Researcher: This site on a bacterial ABM domain-containing protein is mostly helical, with hydrophobic side chains among charged and amide groups. How does a binder cover the former without stranding the latter away from water? The starting point is a 63-residue minibinder.

Target: MFARVRITSGVPEKIDDGIRHFRENVVASYKDVAGFKGAYLLVNRKNGKVVGITLWDAEDNMRATEKASEQLRAAGSQVVSGTTPPPEEYEVVVQP

Starting binder: SNNPYLSREERVEIILFFLPILYAQLGSVEEAARKLKKRAPKEYVREAAEIFEKHGGKDDYLP

Backbone model:
Amino acid sequence: MFARVRITSGVPEKIDDGIRHFRENVVASYKDVAGFKGAYLLVNRKNGKVVGITLWDAEDNMRATEKASEQLRAAGSQVVSGTTPPPEEYEVVVQP
Amino acid sequence: SNNPYLSREERVEIILFFLPILYAQLGSVEEAARKLKKRAPKEYVREAAEIFEKHGGKDDYLP
């Protein structure tokens, strides 16, 4: 299992807008893509930091969504008035 | 009505990024569009499908 991780530094007051964007646009876009296994959105309400995690059954399926994921990131950064460094990609080696 | 977080154009553009992925997996623009219509407004999916078909079923409209 593989994960794409994006960390966005946004405005704390806009975090709820970012959560709505993730639920309505990000997760909804991935649900019918083969290889998608789920997602997490982590938030720190004190500093406006948001961590988006998408999970994939294979590395090739994760990489096939790279351009689409960048489009969703650009929209999400605008929603929270934030900036997002390049994503990091990981193999999931422990999953309880 | 407009999504206050995303413009109509931004929502159509997101669909345009996912259409080629679903087309590659399903082999049909009609099947890809049908799946997208379950989760996005039908008019935006139709607009994106028209653009995708005008490009010959290729993603050469992407950066």
């Amino acid at each position: 299992m593989f994960a794409r991780v994006r960390i966005t530094s946004g405005v704390p007051e806009k975090i709820d807008d970012g959560i709505r964007h993730f639920r309505e646009n990000v997760v909804a876009s991935y649900k019918d893509v083969a290889g998608f296994k789920g997602a997490y959105l982590l938030v720190n309400r004190k500093n406006g930091k948001v961590v988006g995690i998408t999970l994939w059954d294979a590395e090739d399926n994760m990489r096939a969504t790279e351009k689409a994921s960048e489009q969703l990131r650009a929209a999400g950064s605008q929603v929270v008035s934030g900036t997002t460094p390049p994503p990091e990609e990981y193999e999931v080696v422990v999953q309880p | 009505s407009n999504n206050p977080y995303l413009s109509r154009e931004e929502r159509v553009e997101i669909i345009l990024f996912f259409l080629p992925i679903l087309y590659a997996q399903l082999g049909s623009v009609e099947e890809a569009a049908r799946k997208l219509k379950k989760r996005a407004p039908k008019e935006y999916v139709r607009e994106a499908a028209e653009i995708f078909e005008k490009h010959g079923g290729k993603d050469d409209y992407l950066p």

Modeller: That depends on which side chain meets each patch. All structures and binding effects here are predicted, not measured. Each variant is compared with the parent sequence, the best design so far.

Researcher: A40F changes binder Ala40, a loop residue with no steady target contact. Does binding go down?

Modeller: No, predicted binding goes up, and A40F is kept. Phe40 rests against target Asn25, Ala28 and Ser29, probably covering a helical surface that a methyl group cannot reach.

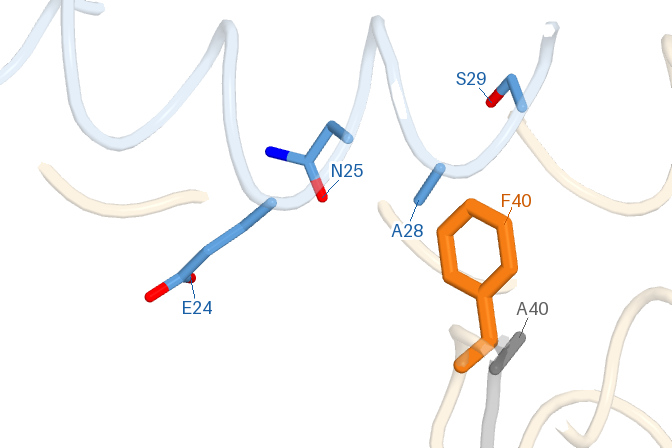
A40F, with the old side chain gray, the new one orange, and target Glu24, Asn25, Ala28 and Ser29 blue. In every panel, a dashed line is a polar contact in that particular model; some don't hold up in repeat predictions, and the text doesn't count them.

Researcher: S1T/E10D changes terminal Ser1, which has no lasting contact, and Glu10 in helix 1, which grazes target Gln78. Summarise the consequence.

Modeller: Greatly reduced predicted binding, with no reliable placement of the binder. Aspartate is shorter and less suited to helices than glutamate, which may matter, but the two mutations cannot be separated.

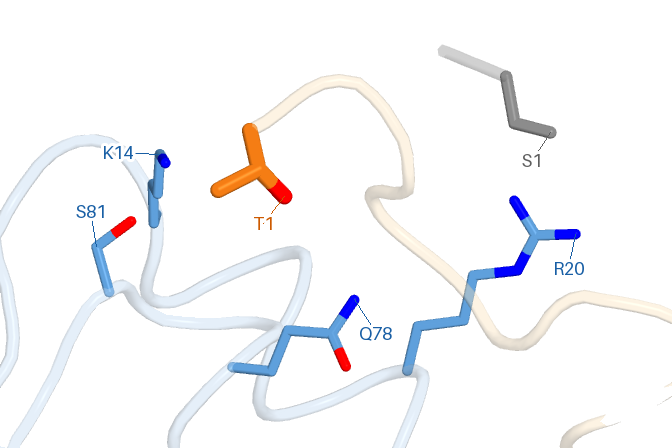
S1T, laid onto the earlier pose, with target Lys14, Arg20, Gln78 and Ser81.

Researcher: Phe17 in helix 1 lies against target Lys67, Ala68 and Gln71. Does F17N disrupt association?

Modeller: No, association is predicted to improve, and F17N joins the parent sequence. Asn17 still touches target Ala68 and Gln71 and hydrogen-bonds to the latter, so a small amide may suit this polar edge. Binder Tyr5 also gains contact with target His21, and binder Ile21 with target Val33.

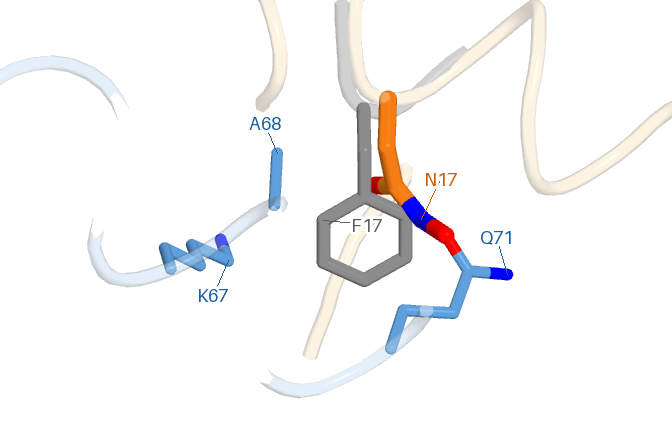
F17N beside target Lys67, Ala68 and Gln71.

Researcher: Arg11 in helix 1 only brushes target Asn25. Does R11L favour or disfavour binding?

Modeller: It disfavours modelled binding, so Arg11 stays. Leu11 is equally marginal, but binder Tyr5 trades target His21, Glu24 and Asn25 for Asp17, and the backbone of binder Asn2 bonds to target Arg20. The cost may come from that loop shifting.

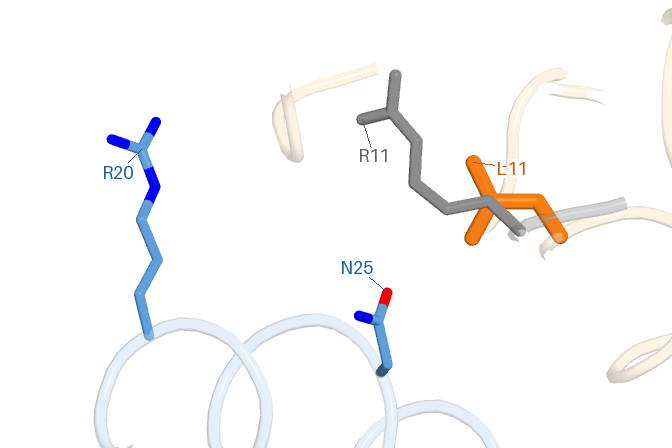
R11L near target Arg20 and Asn25.

Researcher: Loop residue Tyr61 has no steady target contact. Up, down or flat for Y61F?

Modeller: Flat, in the prediction, and it is not kept. Phe61 makes no steady contact either, so the hydroxyl appears to matter little.

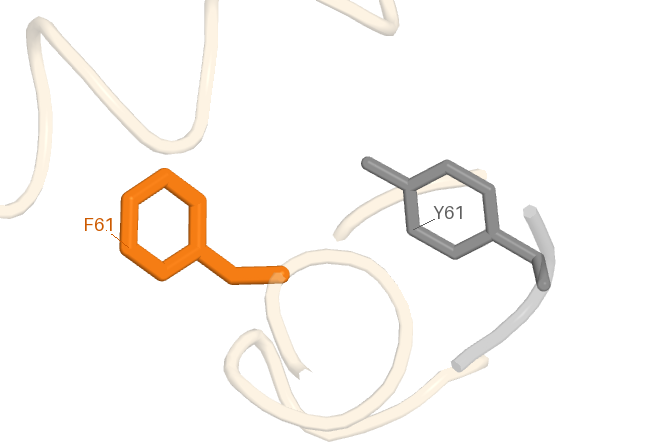
Y61F, with the old binder laid onto the new pose and no target residue close enough to draw.

Researcher: Phe18 in helix 1 sits among target Ser29, Tyr30, Val33, Ala68 and Leu72. Does binding fall with F18R?

Modeller: Yes, predicted binding falls sharply, and no credible complex emerges. Placing a charge in this largely hydrophobic patch probably costs hydration with little in return.

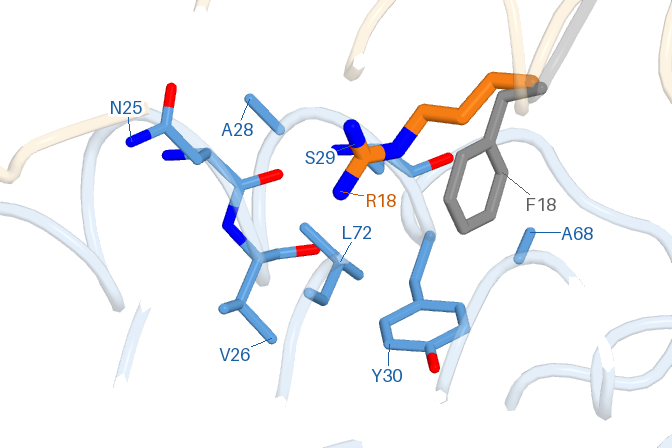
F18R, laid onto the earlier pose, with target residues including Ser29, Tyr30, Ala68 and Leu72.

Researcher: Leu22 in helix 1 touches target Asp32 and Val33, while binder Phe40 covers target Asn25, Ala28 and Ser29. What is the consequence of L22F/F40Y?

Modeller: Much weaker predicted binding, without a dependable pose, so neither is kept. The larger ring at 22 might crowd the target loop, or the hydroxyl at 40 might fit poorly. Either or both could be responsible.

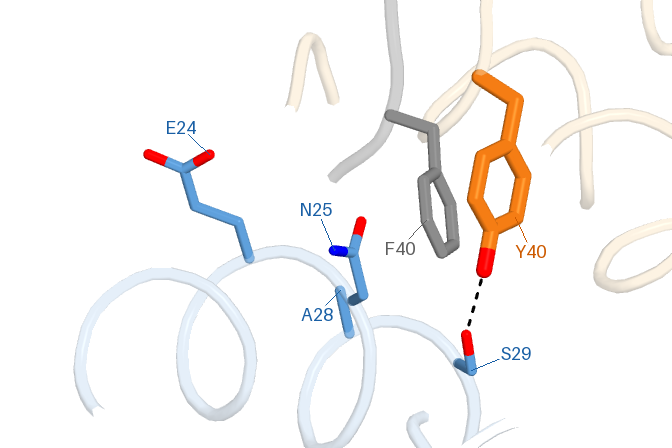
F40Y beside target Glu24, Asn25, Ala28 and Ser29.

Researcher: Arg39 in helix 2 lies along target Ala28 and Lys31, hydrogen-bonds to the Ala28 backbone and forms a salt bridge with Asp32. Does R39K disrupt association?

Modeller: Yes, severely in the prediction, leaving the pose uncertain. Charge alone seems insufficient: lysine lacks the reach and the broad guanidinium group that let arginine bond to several partners at once.

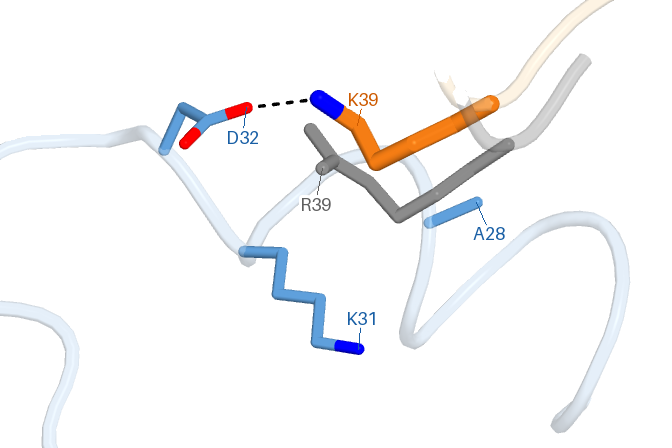
R39K with target Ala28, Lys31 and Asp32.

Researcher: Leu36 in helix 2 just reaches target Ala28. Comment on whether L36V favours binding.

Modeller: It strongly disfavours computed binding. Val36 has no steady contact, binder Tyr5 shifts toward target Asp17, and binder Arg39 approaches the like charge of target Lys31. Losing so light a contact hardly explains the drop; perhaps branched valine unsettles the helix or the binder's core.

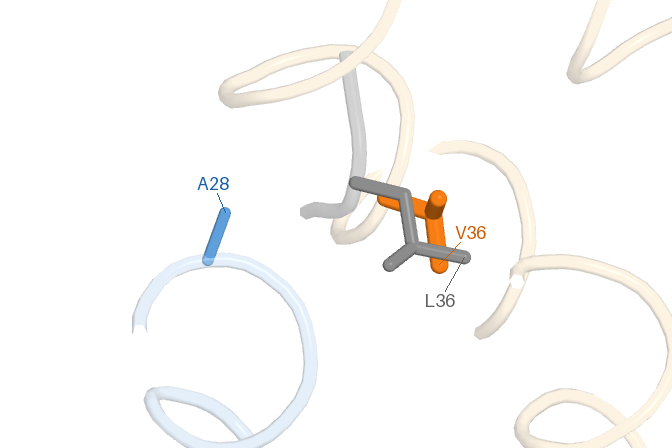
L36V near target Ala28.

Researcher: P4S/F18I changes loop residue Pro4, which has no steady contact, and Phe18 in the hydrophobic patch. Up, down or flat?

Modeller: Up, by prediction, and both are carried forward. Ser4 skims target Lys14, Asp17, Gln78 and Val79. Ile18 retains target Ser29, Tyr30 and Ala68 but loses Val33 and Leu72, and binder Ile21 also loses Val33. A freer loop or a better aliphatic fit might compensate, but neither mutation is isolated.

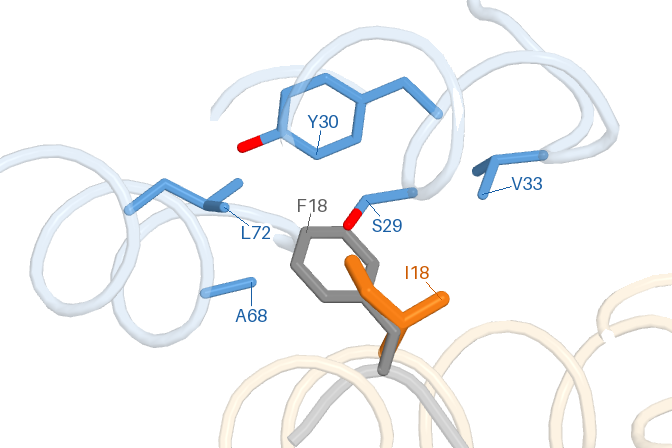
F18I among target Ser29, Tyr30, Val33, Ala68 and Leu72.

Researcher: Ile14 in helix 1 meets target Asn25, Gln71 and Leu72. Does binding drop after I14M?

Modeller: Yes, it is predicted to drop. Met14 keeps target Asn25 and Leu72 and makes a backbone hydrogen bond to Gln71. However, binder Tyr5 loses target Arg20, and binder Leu6 loses target Ala75 and Val79, suggesting that the longer chain displaces the neighbouring loop.

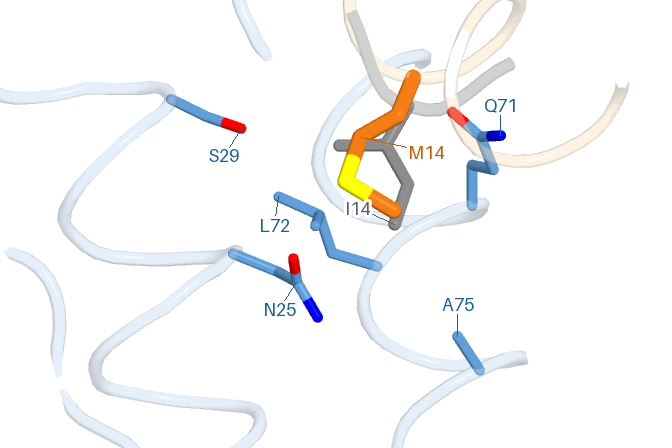
I14M with target Asn25, Ser29, Gln71, Leu72 and Ala75.

Researcher: Ala49 in helix 3 makes no regular target contact. Summarise the effect of A49V.

Modeller: Essentially unaltered predicted binding, so the parent sequence stands. Val49 also stays off the interface, and added packing between binder Arg39 and target Asp32 brings no evident benefit.

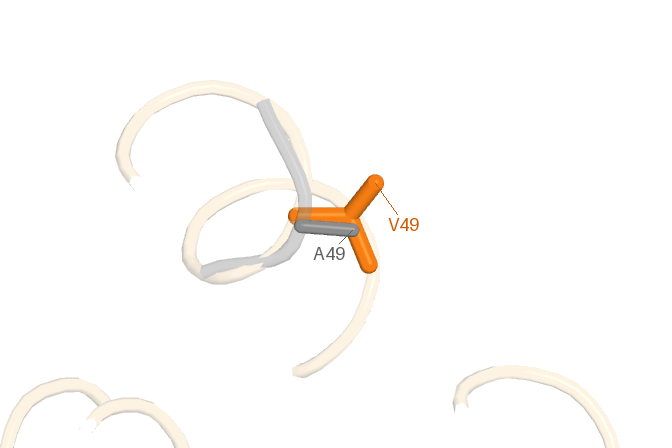
A49V, with no target residue near enough to show.

Researcher: Ile21 in helix 1 leans on target Thr65. Does I21L disrupt association?

Modeller: No, modelled association is about the same, and Ile21 stays. Leu21 touches target Val33, Ala64 and Thr65, and binder Arg11 bonds to the backbone of target Glu24. Either isomer seems to fit; more contacts need not mean a better design.

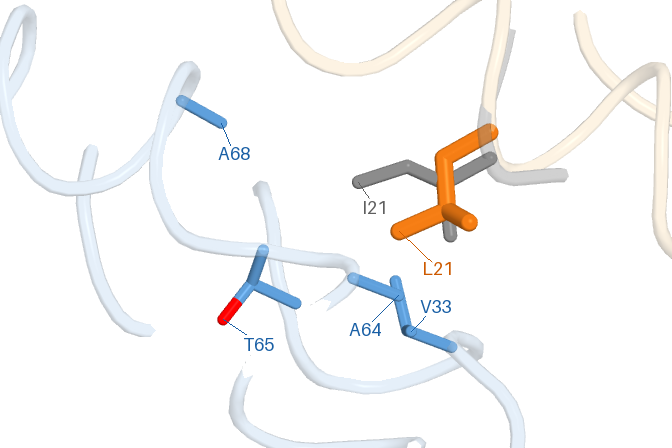
I21L with target Val33, Ala64, Thr65 and Ala68.

Researcher: E13D/F40L changes Glu13 in helix 1, against target Gln71, and Phe40, over target Asn25, Ala28 and Ser29. Is binding favoured or disfavoured?

Modeller: Heavily disfavoured, as computed. Asp13 scarcely reaches target Gln71, and Leu40 keeps only Ala28. Binder Glu10 and Arg11 lose their hydrogen bonds to target Gln78 and Asn25. Both smaller side chains cover less surface, a plausible cause, though their shares are unknown.

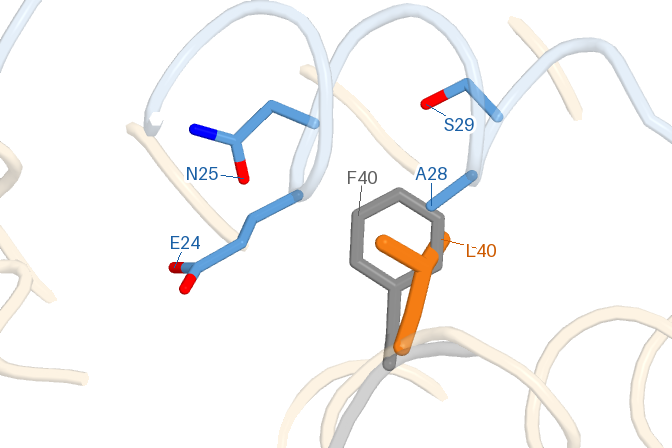
F40L beside target Glu24, Asn25, Ala28 and Ser29.

Researcher: Binder Leu22 now contacts target Val33. Up, down or flat with L22M?

Modeller: Predicted flat, so Leu22 remains. Met22 touches target Asp32 instead, apparently an even exchange for a flexible side chain of similar size.

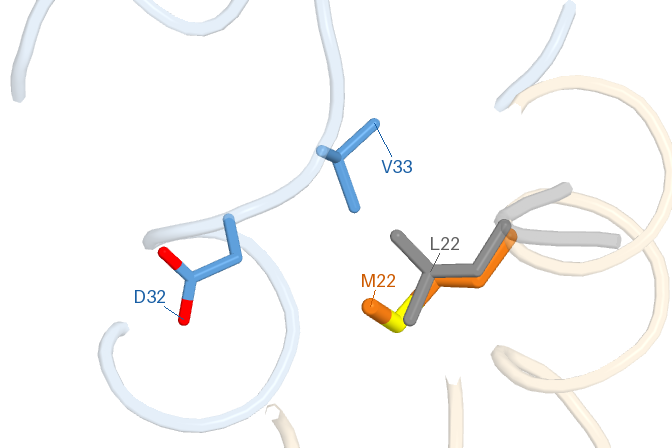
L22M next to target Asp32 and Val33.

Researcher: Lys35 in helix 2 rests on target Asp32. Does binding go down with K35R?

Modeller: No, predicted binding stays level, and Lys35 is retained. Arg35 adds a hydrogen bond to the backbone of target Asp32, and binder Lys38 forms a salt bridge with that residue. Competition from water may cancel these gains.

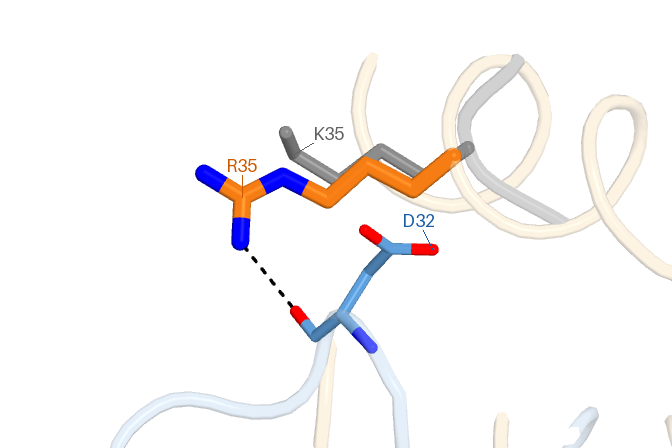
K35R beside target Asp32.

Researcher: L6A/R39H changes loop residue Leu6, on target Ala75 and Val79, and Arg39, paired with target Asp32 alongside Ala28 and Lys31. Sum up the result.

Modeller: Reduced predicted binding. Ala6 loses the hydrophobic contacts, while His39 keeps its packing but replaces the salt bridge with a hydrogen bond. Binder Lys38 pairs with target Asp32, perhaps compensating partly, and binder Glu10 loses its bond to target Gln78. Either mutation could account for the decline.

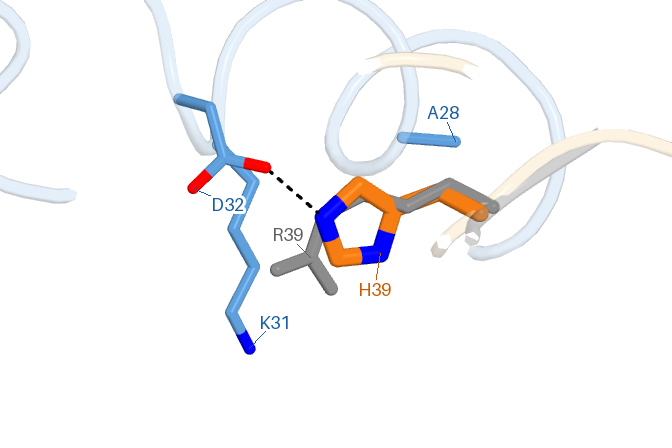
R39H with target Ala28, Lys31 and Asp32.

Researcher: In helix 1, Glu10 hydrogen-bonds to target Gln78 and Glu13 lies against target Gln71. Does E10Q/E13K disrupt association?

Modeller: No, it promotes modelled association, and both enter the parent sequence. Gln10 and Lys13 make the same contacts, so those do not explain the gain. Removing two negative charges and adding a positive one may improve the electrostatics, within the binder or across the interface.

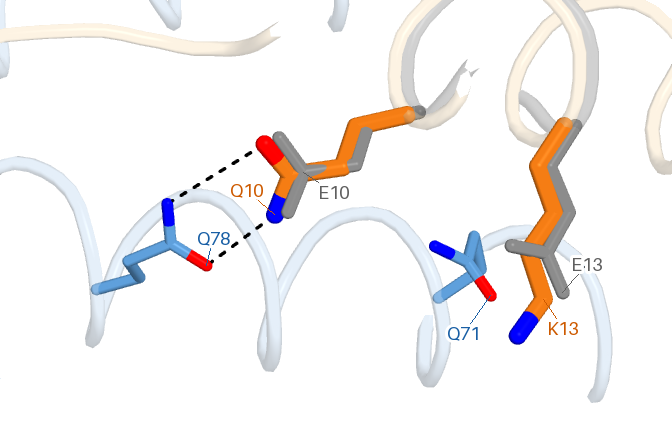
E10Q/E13K with target Gln71 and Gln78.

Researcher: His55 in helix 3 has no persistent target contact. Does H55N favour or disfavour binding?

Modeller: Neither, according to the prediction, and it is not adopted. Asn55 also lacks a target partner, which probably explains the indifference.

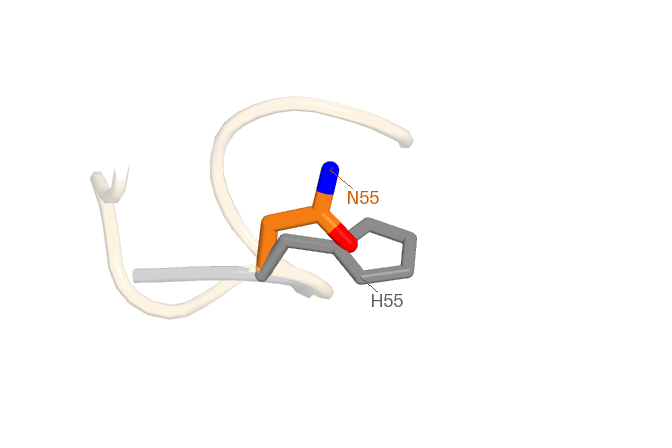
H55N, with no target residue within drawing range.

Researcher: Which design is best overall?

Modeller: The one carrying P4S/E10Q/E13K/F17N/F18I/A40F. It is predicted to bind far better than the start, with a confidently modelled interface.

Final binder: SNNSYLSREQRVKIILNILPILYAQLGSVEEAARKLKKRFPKEYVREAAEIFEKHGGKDDYLP

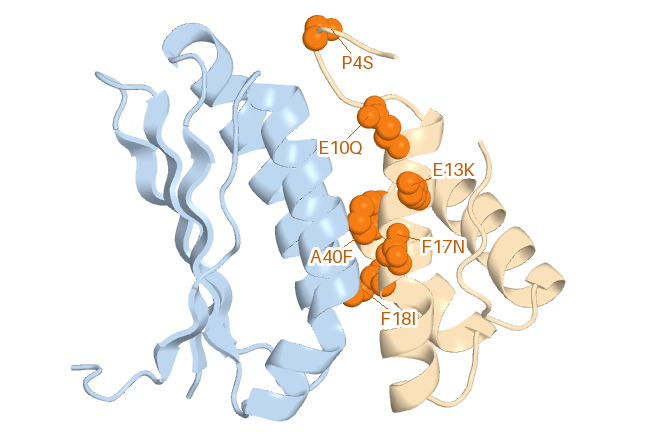
The final complex, with the target pale blue, the binder pale orange and side chains that differ from the start as orange spheres.

Researcher: What does this target want from a binder?

Modeller: The predictions favour a hydrophobic face on helix 1: Ile14 against target Leu72, Ile18 on Ser29, Tyr30 and Val33, and medium-sized nonpolar residues at binder positions 21 and 22. They also favour phenylalanine at 40 over target Asn25, Ala28 and Ser29, and arginine at 39 paired with target Asp32.

Around these, they favour polar side chains: Asn17 beside target Gln71, and Gln10 and Lys13, as a pair, facing target Gln78 and Gln71. In the binder's first loop, Tyr5 bonds to target Glu24 and Asn25 while Leu6 covers target Ala75 and Val79, an arrangement that several poorer variants disturb.

The predictions argue against arginine at binder position 18, lysine at 39, valine at 36, methionine at 14 and leucine at 11. The cases against aspartate at 10 or 13 and other large residues at 40 rest only on paired mutations. Even a conservative swap can be costly here, so reach and shape deserve as much attention as chemical class.